How can a binder hold a surface that mixes acidic, basic and greasy side chains? This site on dethiobiotin synthetase from Actinomycetes offers all three, spread over helices and loops. Covering nonpolar groups is generally favorable, but taking water away from a charge is costly unless a partner replaces it.

Target sequence: MSAYQVAVCGPRDCTDLDAAHAREVGRLLARAGATVLCGGGTGVMAAVAEGASRAGGLVIGVRPDTDRSTACTGLSAVLYTGMGEARNAILVSSADAVIVIGGSWGTLSELALAQRRGGIPVVSLGGWRILDVEGRPIDAAVAVTDPAAAVEVALRDV

Starting nanobody (VHH): QVQLVESGGGLVQPGGSLRLSCAASGFTLDDYFMTWVRQAPGKGPEWIATIYTSDLTRYADSTKGRFTISRDNAKNTLYLQMTSLKPEDTALYYCARVGVGRMGRHYFQYRGPGTQVTVSS

This is the structural model for those sequences.
């Protein structure tokens, strides 16, 4: 039986707060025994890998390219897909839960893939929201304000 | 080696209070999810409370508002403060270190032998 896998997504160019949140999310997931999946790049991706690996966690990076020099540290294994942004579907499809930290267009695409896939917890920690023309949120992600709440939601409902 | 040892149980009258302790050795408490569970005679185990590594806490409805989980990282000790005790709180109380495993199920990586709490007039 495979371990519980959590994809952690977020911008490659992130705020200091987003990076701090990602490190803490990674640490908490690792301590709980979850496998962390990330894009293996910079920003949130690097921060979550750092937090998880320092806590002894298994971290799998799924890179959009084949250039081995671009992967962040802290990855236990790296898949160099050469698929560009299509790799986001691999991350989302492999996950038992998805945590989105912060916001960018790339991160929004991962949120959207997670929403369309359905059937797993999707958590937004400081991320963008999608609103309809009347200003109402239309994404189904659970919005939280701190890393502990994000991990609790991601691991609570299996 | 990993060890959890509970203490602080005993006989108490209804309405009374107790503080249970769970001394951990072989690991650092604040790196793990920790939980209290109780088991009354003839009944299955009942989850009471969990504290996450970030101090987030969650409680079972049956004890919410009356029981408080906490930890002292300097002493590497987990606590359960119990107030307004009722006869139905009579049980063996034990602490456990929690992980998430197959299919996202929470499981006890380690648990202690427990401490008895008896509430009777």
């Amino acid at each position: 039986m495979s371990a519980y896998q959590v994809a952690v997504c977020g911008p490659r160019d992130c705020t200091d707060l987003d990076a701090a949140h990602a490190r803490e999310v990674g640490r908490l997931l690792a301590r709980a025994g979850a496998t962390v999946l990330c894009g293996g790049g910079t920003g949130v991706m690097a921060a979550v890998a750092e937090g998880a690996s320092r806590a002894g966690g298994l971290v799998i990076g799924v890179r959009p390219d084949t250039d081995r020099s671009t992967a962040c540290t802290g990855l236990s294994a790296v898949l160099y897909t050469g698929m560009g942004e299509a790799r986001n579907a691999i991350l989302v499809s492999s996950a038992d839960a998805v945590i989105v930290i912060g916001g960018s267009w790339g991160t929004l695409s991962e949120l959207a893939l997670a929403q369309r896939r359905g059937g797993i917890p999707v958590v937004s920690l400081g991320g963008w929201r999608i609103l309809d023309v009347e200003g109402r949120p239309i994404d189904a992600a659970v919005a939280v304000t701190d890393p502990a709440a994000a991990v609790e939601v991601a691991l609570r409902d299996v | 080696q990993v060890q959890l040892v509970e203490s602080g149980g005993g006989l108490v009258q209804p309405g009374g209070s107790l503080r249970l302790s769970c001394a951990a050795s072989g690991f650092t408490l604040d790196d793990y999810f920790m939980t209290w569970v109780r088991q009354a005679p003839g009944k299955g185990p009942e989850w009471i409370a969990t504290i996450y590594t970030s101090d987030l806490t969650r409680y079972a409805d049956s004890t919410k508002g009356r029981f408080t989980i906490s930890r002292d990282n300097a002493k590497n000790t987990l606590y359960l403060q119990m107030t307004s005790l009722k006869p139905e709180d009579t049980a063996l109380y034990y602490c456990a270190r929690v992980g998430v495993g197959r299919m996202g199920r929470h499981y006890f990586q380690y648990r202690g032998p427990g401490t008895q709490v008896t509430v009777s007039s």

All structures and binding effects here are computed rather than measured, and may be mistaken. Numbering runs sequentially along each chain and follows no antibody scheme. Each change is made to the best design so far, in one of the nanobody's binding loops (CDRs).

## Design 1: Gly99 to Ser

Problem. The starting nanobody has no reliably modelled position on the target, so its contacts are unknown. Would one anticipate weaker binding after changing Gly99 to Ser in CDR3?

Solution. Yes, weaker binding is predicted. The placement remains uncertain, so contacts cannot explain why.

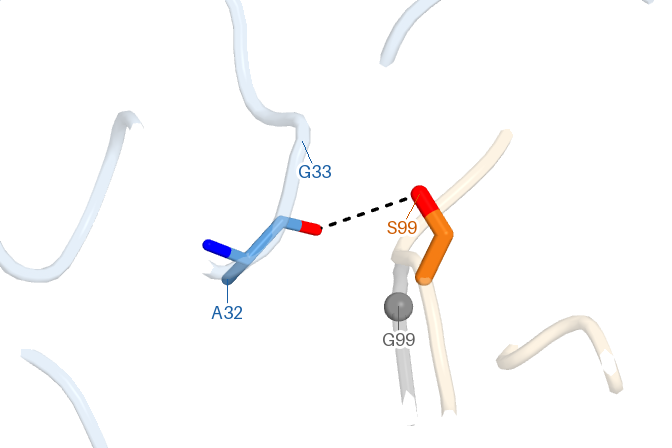
Gly99 to Ser near target Ala32 and Gly33, with the old side chain gray, the new one orange and target residues blue. Here and below, any dashes link polar atoms that lie close in one sampled model; the discussion ignores those that don't recur across predictions.

## Design 2: Gly101 to Trp

Problem. Gly101 in CDR3 has no known partner. What is the call on Gly101 to Trp: keep, cut or indifferent?

Solution. Cut; predicted binding worsens. No dependable arrangement emerges to show how the bulky ring sits.

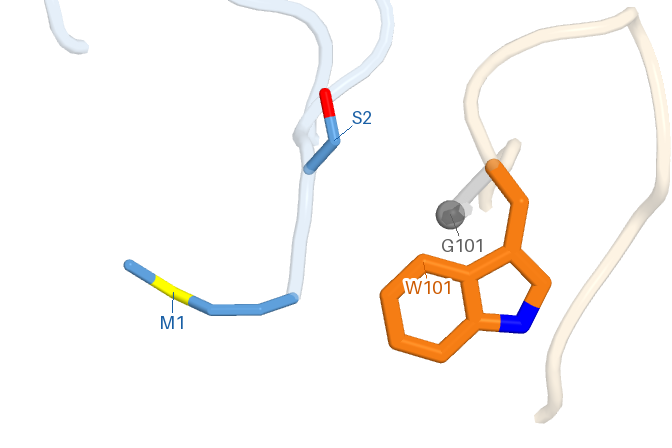
Gly101 to Trp, with target Met1 and Ser2.

## Design 3: Asp31 to Trp

Problem. The contacts of Asp31 in CDR1 are unresolved. Identify the impact of Asp31 to Trp on predicted binding strength.

Solution. Computed strength decreases. Trading a charge for a large aromatic group leaves the complex ill defined.

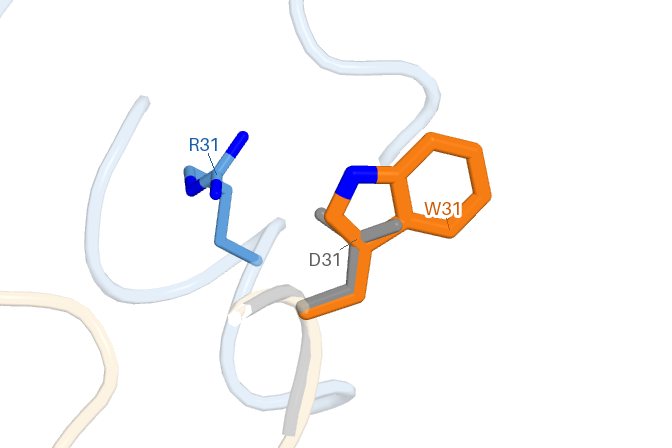
Asp31 to Trp near target Arg31, with the old binder overlaid on the new pose.

## Design 4: Asp31 to Glu

Problem. Asp31 to Glu lengthens an acid whose partners are unknown. Is predicted binding better, or not?

Solution. It is predicted to be worse, again without a trustworthy placement. Preserving the charge is apparently not enough.

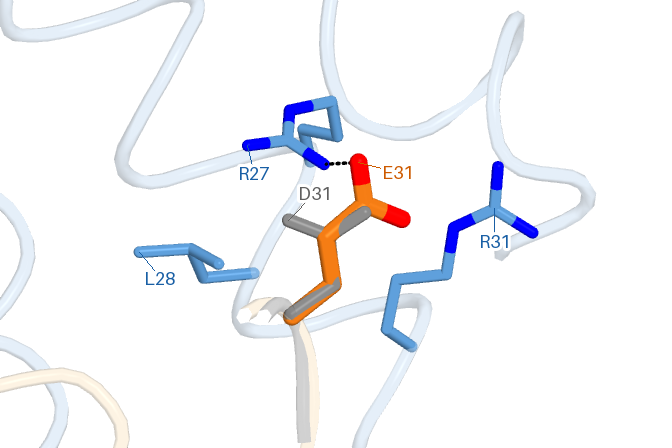
Asp31 to Glu, overlaid in the new pose, with target Arg27, Leu28 and Arg31.

## Design 5: Asp31 to Tyr

Problem. Asp31 has no established contacts. Would one expect the Asp31 to Tyr variant to bind less well?

Solution. Yes, weaker binding is expected. The model is too uncertain to supply a structural reason.

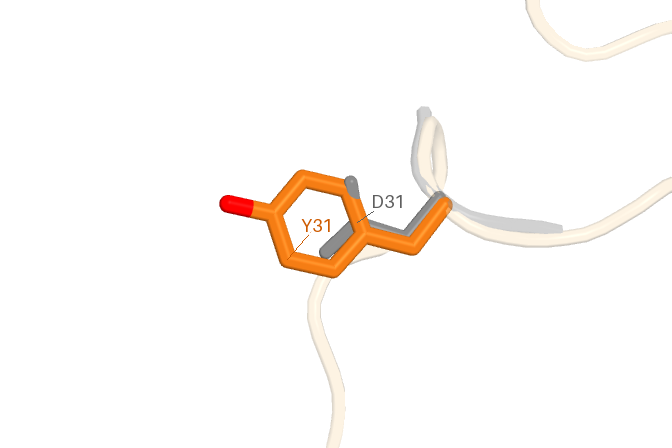
Asp31 to Tyr, overlaid in the new pose, with no target residue near enough to draw.

## Design 6: Asp31 to Ile

Problem. Asp31 to Ile puts a branched hydrocarbon at this unresolved position. Keep, cut or indifferent?

Solution. Cut; modelled binding worsens, and the placement stays unsettled. Since Trp, Glu, Tyr and Ile all fall short, Asp's combination of short reach and charge may matter.

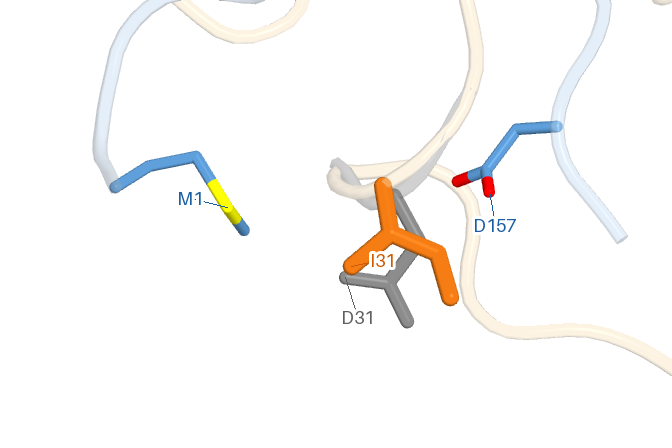
Asp31 to Ile, overlaid in the new pose, with target Met1 and Asp157.

## Design 7: Val100 to His

Problem. No contacts can be assigned to Val100 in CDR3. How does Val100 to His affect predicted binding strength?

Solution. Predicted strength falls with the more polar ring. There is no reliable geometry to interpret.

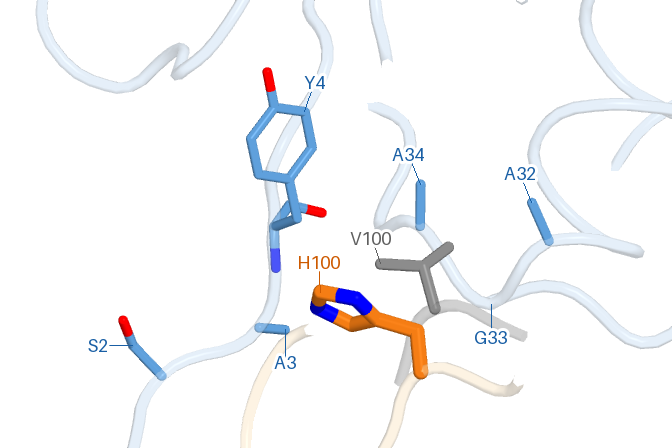
Val100 to His, overlaid in the new pose, with target Ser2 through Tyr4 and Ala32 through Ala34.

## Design 8: Tyr32 to Glu

Problem. The partners of Tyr32 in CDR1 are unknown. Is computed binding better after Tyr32 to Glu, or not?

Solution. No, it is computed to be worse, for reasons the uncertain complex cannot reveal. The start remains the best design so far.

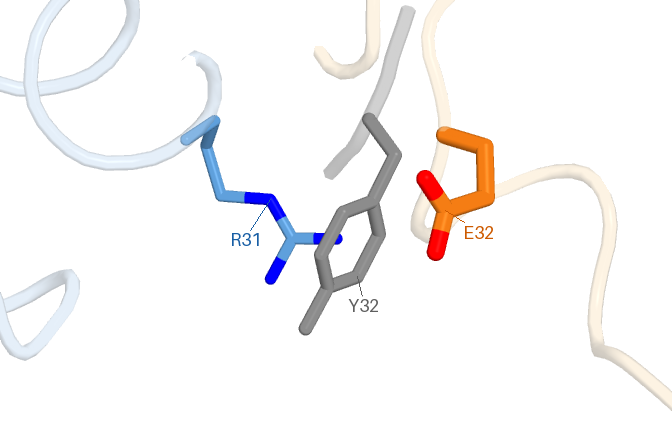
Tyr32 to Glu beside target Arg31.

## Design 9: Leu56 to Ser

Problem. Leu56 in CDR2 has no assignable contacts. Would one anticipate weaker binding after Leu56 to Ser?

Solution. No; far better binding is predicted, and the change is carried forward. The nanobody now takes a well-defined position, with Ser56 hydrogen bonding to target Glu152. A small hydroxyl probably suits this carboxylate, which leucine could shield from water without offering a bond in return.

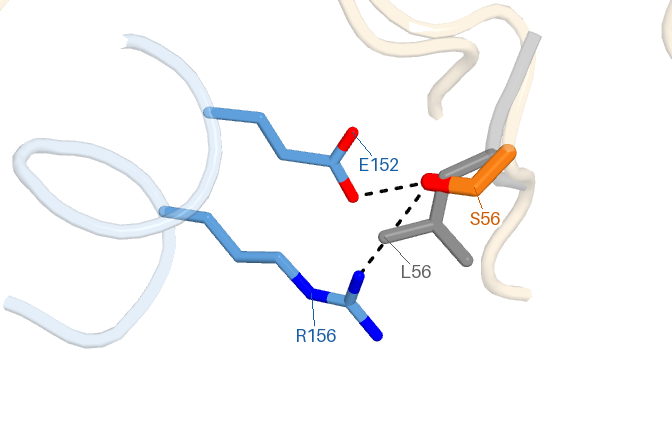
Leu56 to Ser, overlaid in the new pose, with target Glu152 and Arg156.

## Design 10: Ser56 to Arg

Problem. Ser56 hydrogen bonds to target Glu152. Make a call on Ser56 to Arg: keep, cut or indifferent?

Solution. Cut; predicted binding worsens. Arg56 lies against Glu152 and forms a salt bridge with it, and binder Ser54 also presses against that acid. However, the new charge sits near target Arg156, which loses its packing with binder Phe33. Repulsion and disturbed packing plausibly outweigh the bridge.

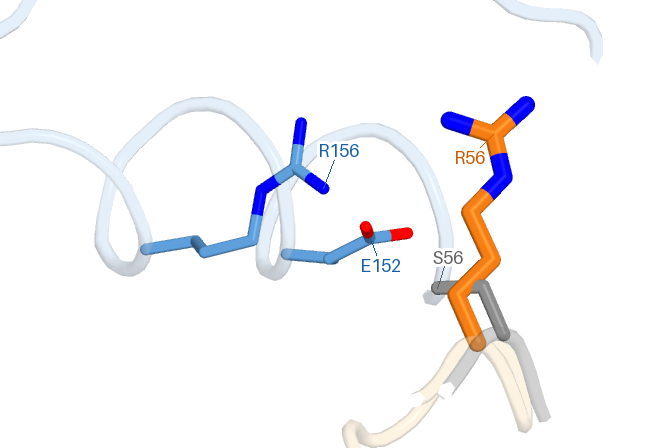
Ser56 to Arg, with target Glu152 and Arg156.

## Design 11: Gly101 to Met

Problem. Gly101 in CDR3 only grazes target Ser2 and Tyr4. Identify the predicted impact of Gly101 to Met.

Solution. Modelled binding strength is about the same, so Gly101 stays. Met101 rests on target Met1, and binder Val100 and His106 meet target Val158, but binder Arg58 loses its packing against target Arg156. These effects may cancel.

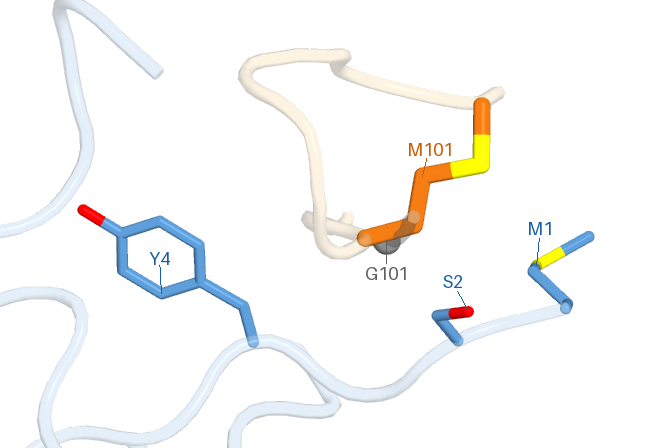
Gly101 to Met, with target Met1, Ser2 and Tyr4.

## Design 12: Asp55 to Gly

Problem. Asp55 in CDR2 makes no consistent contact with the target. Is predicted binding better after Asp55 to Gly, or not?

Solution. Better, the model predicts, and the change is kept. Gly55 merely brushes target Glu152, so direct contacts explain little. Removing a negative charge near that acid may help, as may a more flexible turn.

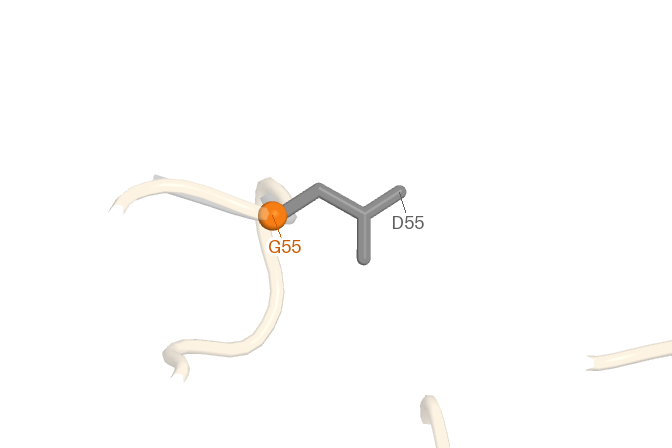
Asp55 to Gly, with no target residue close enough to draw.

## Design 13: Phe33 to Tyr

Problem. Phe33 in CDR1 packs against target Glu152, Leu155 and Arg156. Would one anticipate weaker binding after Phe33 to Tyr?

Solution. Yes, far weaker binding is predicted, so Phe33 stays. Tyr33 still touches Leu155 and hydrogen bonds to the backbone of target Val151 and Glu152, while binder His106 meets target Asp157. But binder Tyr52 loses its packing on target Arg156, and binder Asp31 leaves target Leu28, though it also escapes the like charge of target Glu24. Accommodating the hydroxyl probably shifts a closely fitted interface.

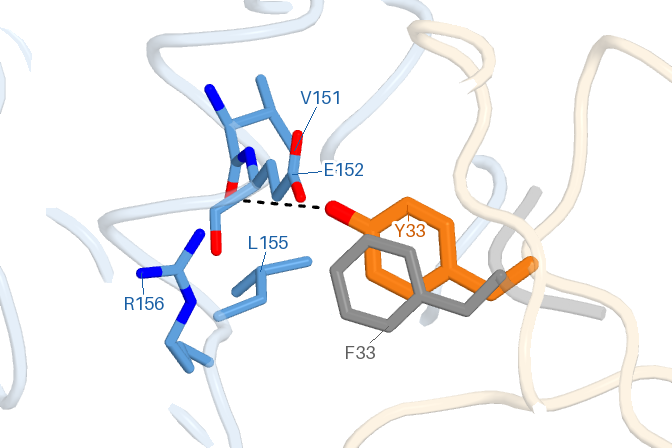
Phe33 to Tyr, with target Val151, Glu152, Leu155 and Arg156.

## Design 14: Met103 to Gly

Problem. Met103 in CDR3 scarcely reaches target Tyr4 and Val158. For Met103 to Gly, is the call keep, cut or indifferent?

Solution. Keep; predicted binding improves, making this the best design so far. Gly103 only skims target Ser2, which hardly explains the gain. Shedding a long, little-used side chain may let the loop settle more easily.

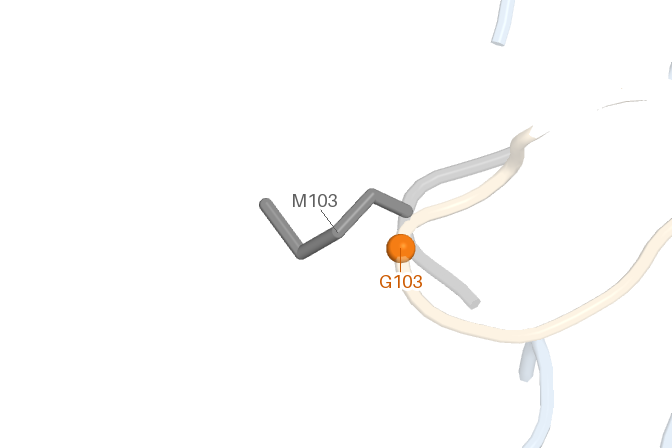
Met103 to Gly, with no target residue near enough to show.

## Design 15: Tyr52 to Asn

Problem. Tyr52 in CDR2 lies against target Glu152 and Arg156. Identify the impact of Tyr52 to Asn on computed binding strength.

Solution. Predicted strength drops sharply, so Tyr52 stays. The variant can no longer be placed reliably. The ring probably gives those long target side chains a broad support that the small amide cannot.

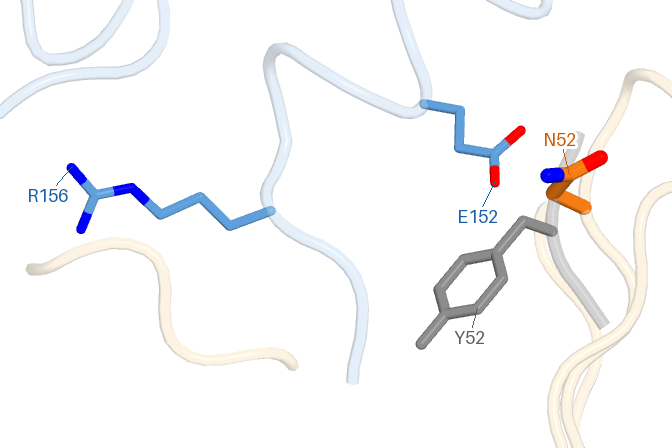
Tyr52 to Asn, with target Glu152 and Arg156.

## Design 16: Phe33 to Tyr

Problem. With Gly103 now in the binder, Phe33 still contacts target Glu152, Leu155 and Arg156. Is predicted binding better after Phe33 to Tyr, or not?

Solution. No, it is predicted to be far worse, and the change is dropped. The contacts shift as in design 13, suggesting again that the new hydrogen bonds cannot repay the lost packing.

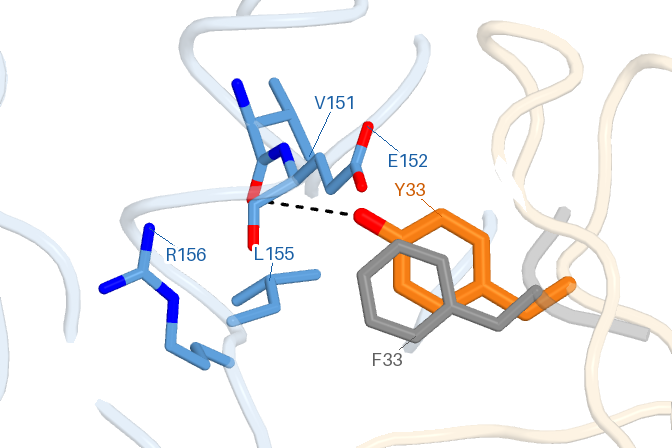
Phe33 to Tyr beside target Val151, Glu152, Leu155 and Arg156.

## Design 17: Gly99 to Pro

Problem. Gly99 in CDR3 lightly touches target Ala32. Would one expect the Gly99 to Pro variant to bind less well?

Solution. Yes, much weaker binding is expected, so Gly99 stays. The variant has no dependable placement. Serine also fared worse here, so the position may need glycine's backbone freedom or lack room for a side chain.

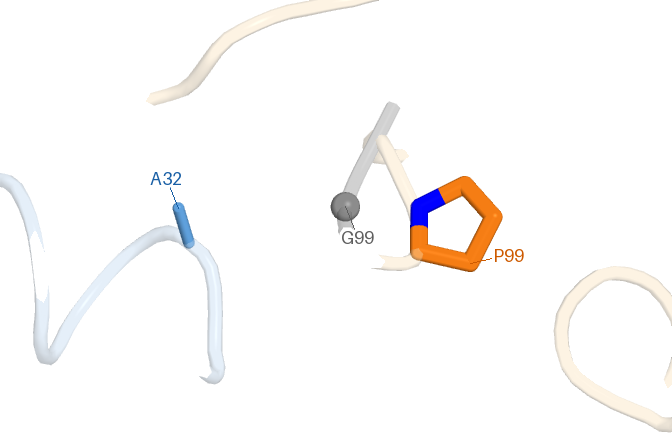
Gly99 to Pro near target Ala32.

## Design 18: Gly104 to Lys

Problem. Gly104 in CDR3 makes glancing contact with target Tyr4 and Val158. What is the call on Gly104 to Lys: keep, cut or indifferent?

Solution. Indifferent; predicted binding is roughly flat, and Gly104 stays. Lys104 packs against target Ser2, Ala3 and Asp96, forming a salt bridge with the last. Binder Asp31 meanwhile loses its bridge to target Arg31, perhaps offsetting the gain.

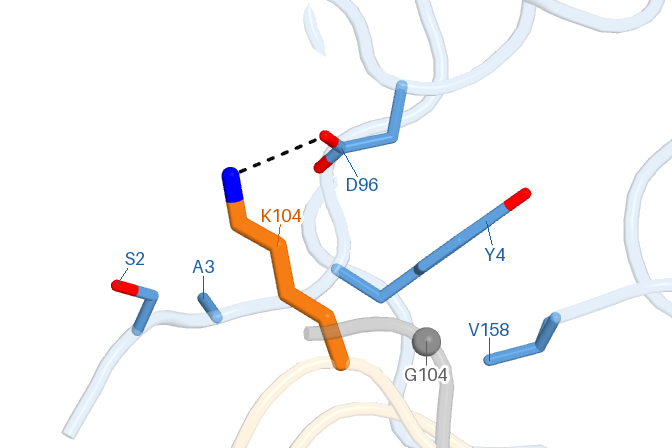
Gly104 to Lys, with target Ser2, Ala3, Tyr4, Asp96 and Val158.

## What the predictions favor

The best design overall carries Leu56 to Ser, Asp55 to Gly and Met103 to Gly. It is predicted to bind far better than the start, through a confidently modelled interface.

Final sequence: QVQLVESGGGLVQPGGSLRLSCAASGFTLDDYFMTWVRQAPGKGPEWIATIYTSGSTRYADSTKGRFTISRDNAKNTLYLQMTSLKPEDTALYYCARVGVGRGGRHYFQYRGPGTQVTVSS

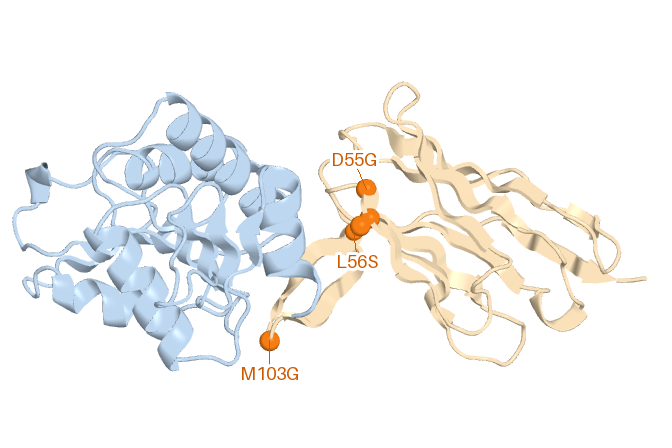
The final complex, with the target pale blue, the binder pale orange and side chains that differ from the start as orange spheres.

The predictions favor aromatic packing on target Glu152, Leu155 and Arg156, supplied by binder Phe33 and Tyr52, with small hydroxyls alongside. Binder Ser54 and Ser56 hydrogen bond to Glu152, and binder Thr53 to the backbone of target Ala148.

Around this core, binder Asp31 pairs with target Arg27 and Arg31, binder Tyr32 lies against that same Arg31, and binder Arg58 pairs with target Asp157. In CDR3, nonpolar Val100 nestles against target Tyr4, Ala34 and Leu155 and makes a backbone hydrogen bond with target Ala32. Binder His106 and Gln109 bond to the target backbone at Leu155 and Arg31, respectively.

Among the residues tried, the predictions prefer glycine at binder positions 55, 99 and 103, and see no benefit in the added contacts of Met101 or Lys104. They disfavor Trp101 and the replacements tried for Asp31, Tyr32 and Val100, though only in complexes of uncertain geometry. The clearest things to avoid are leucine or arginine at 56, a ring hydroxyl at 33, loss of the ring at 52 and proline at 99.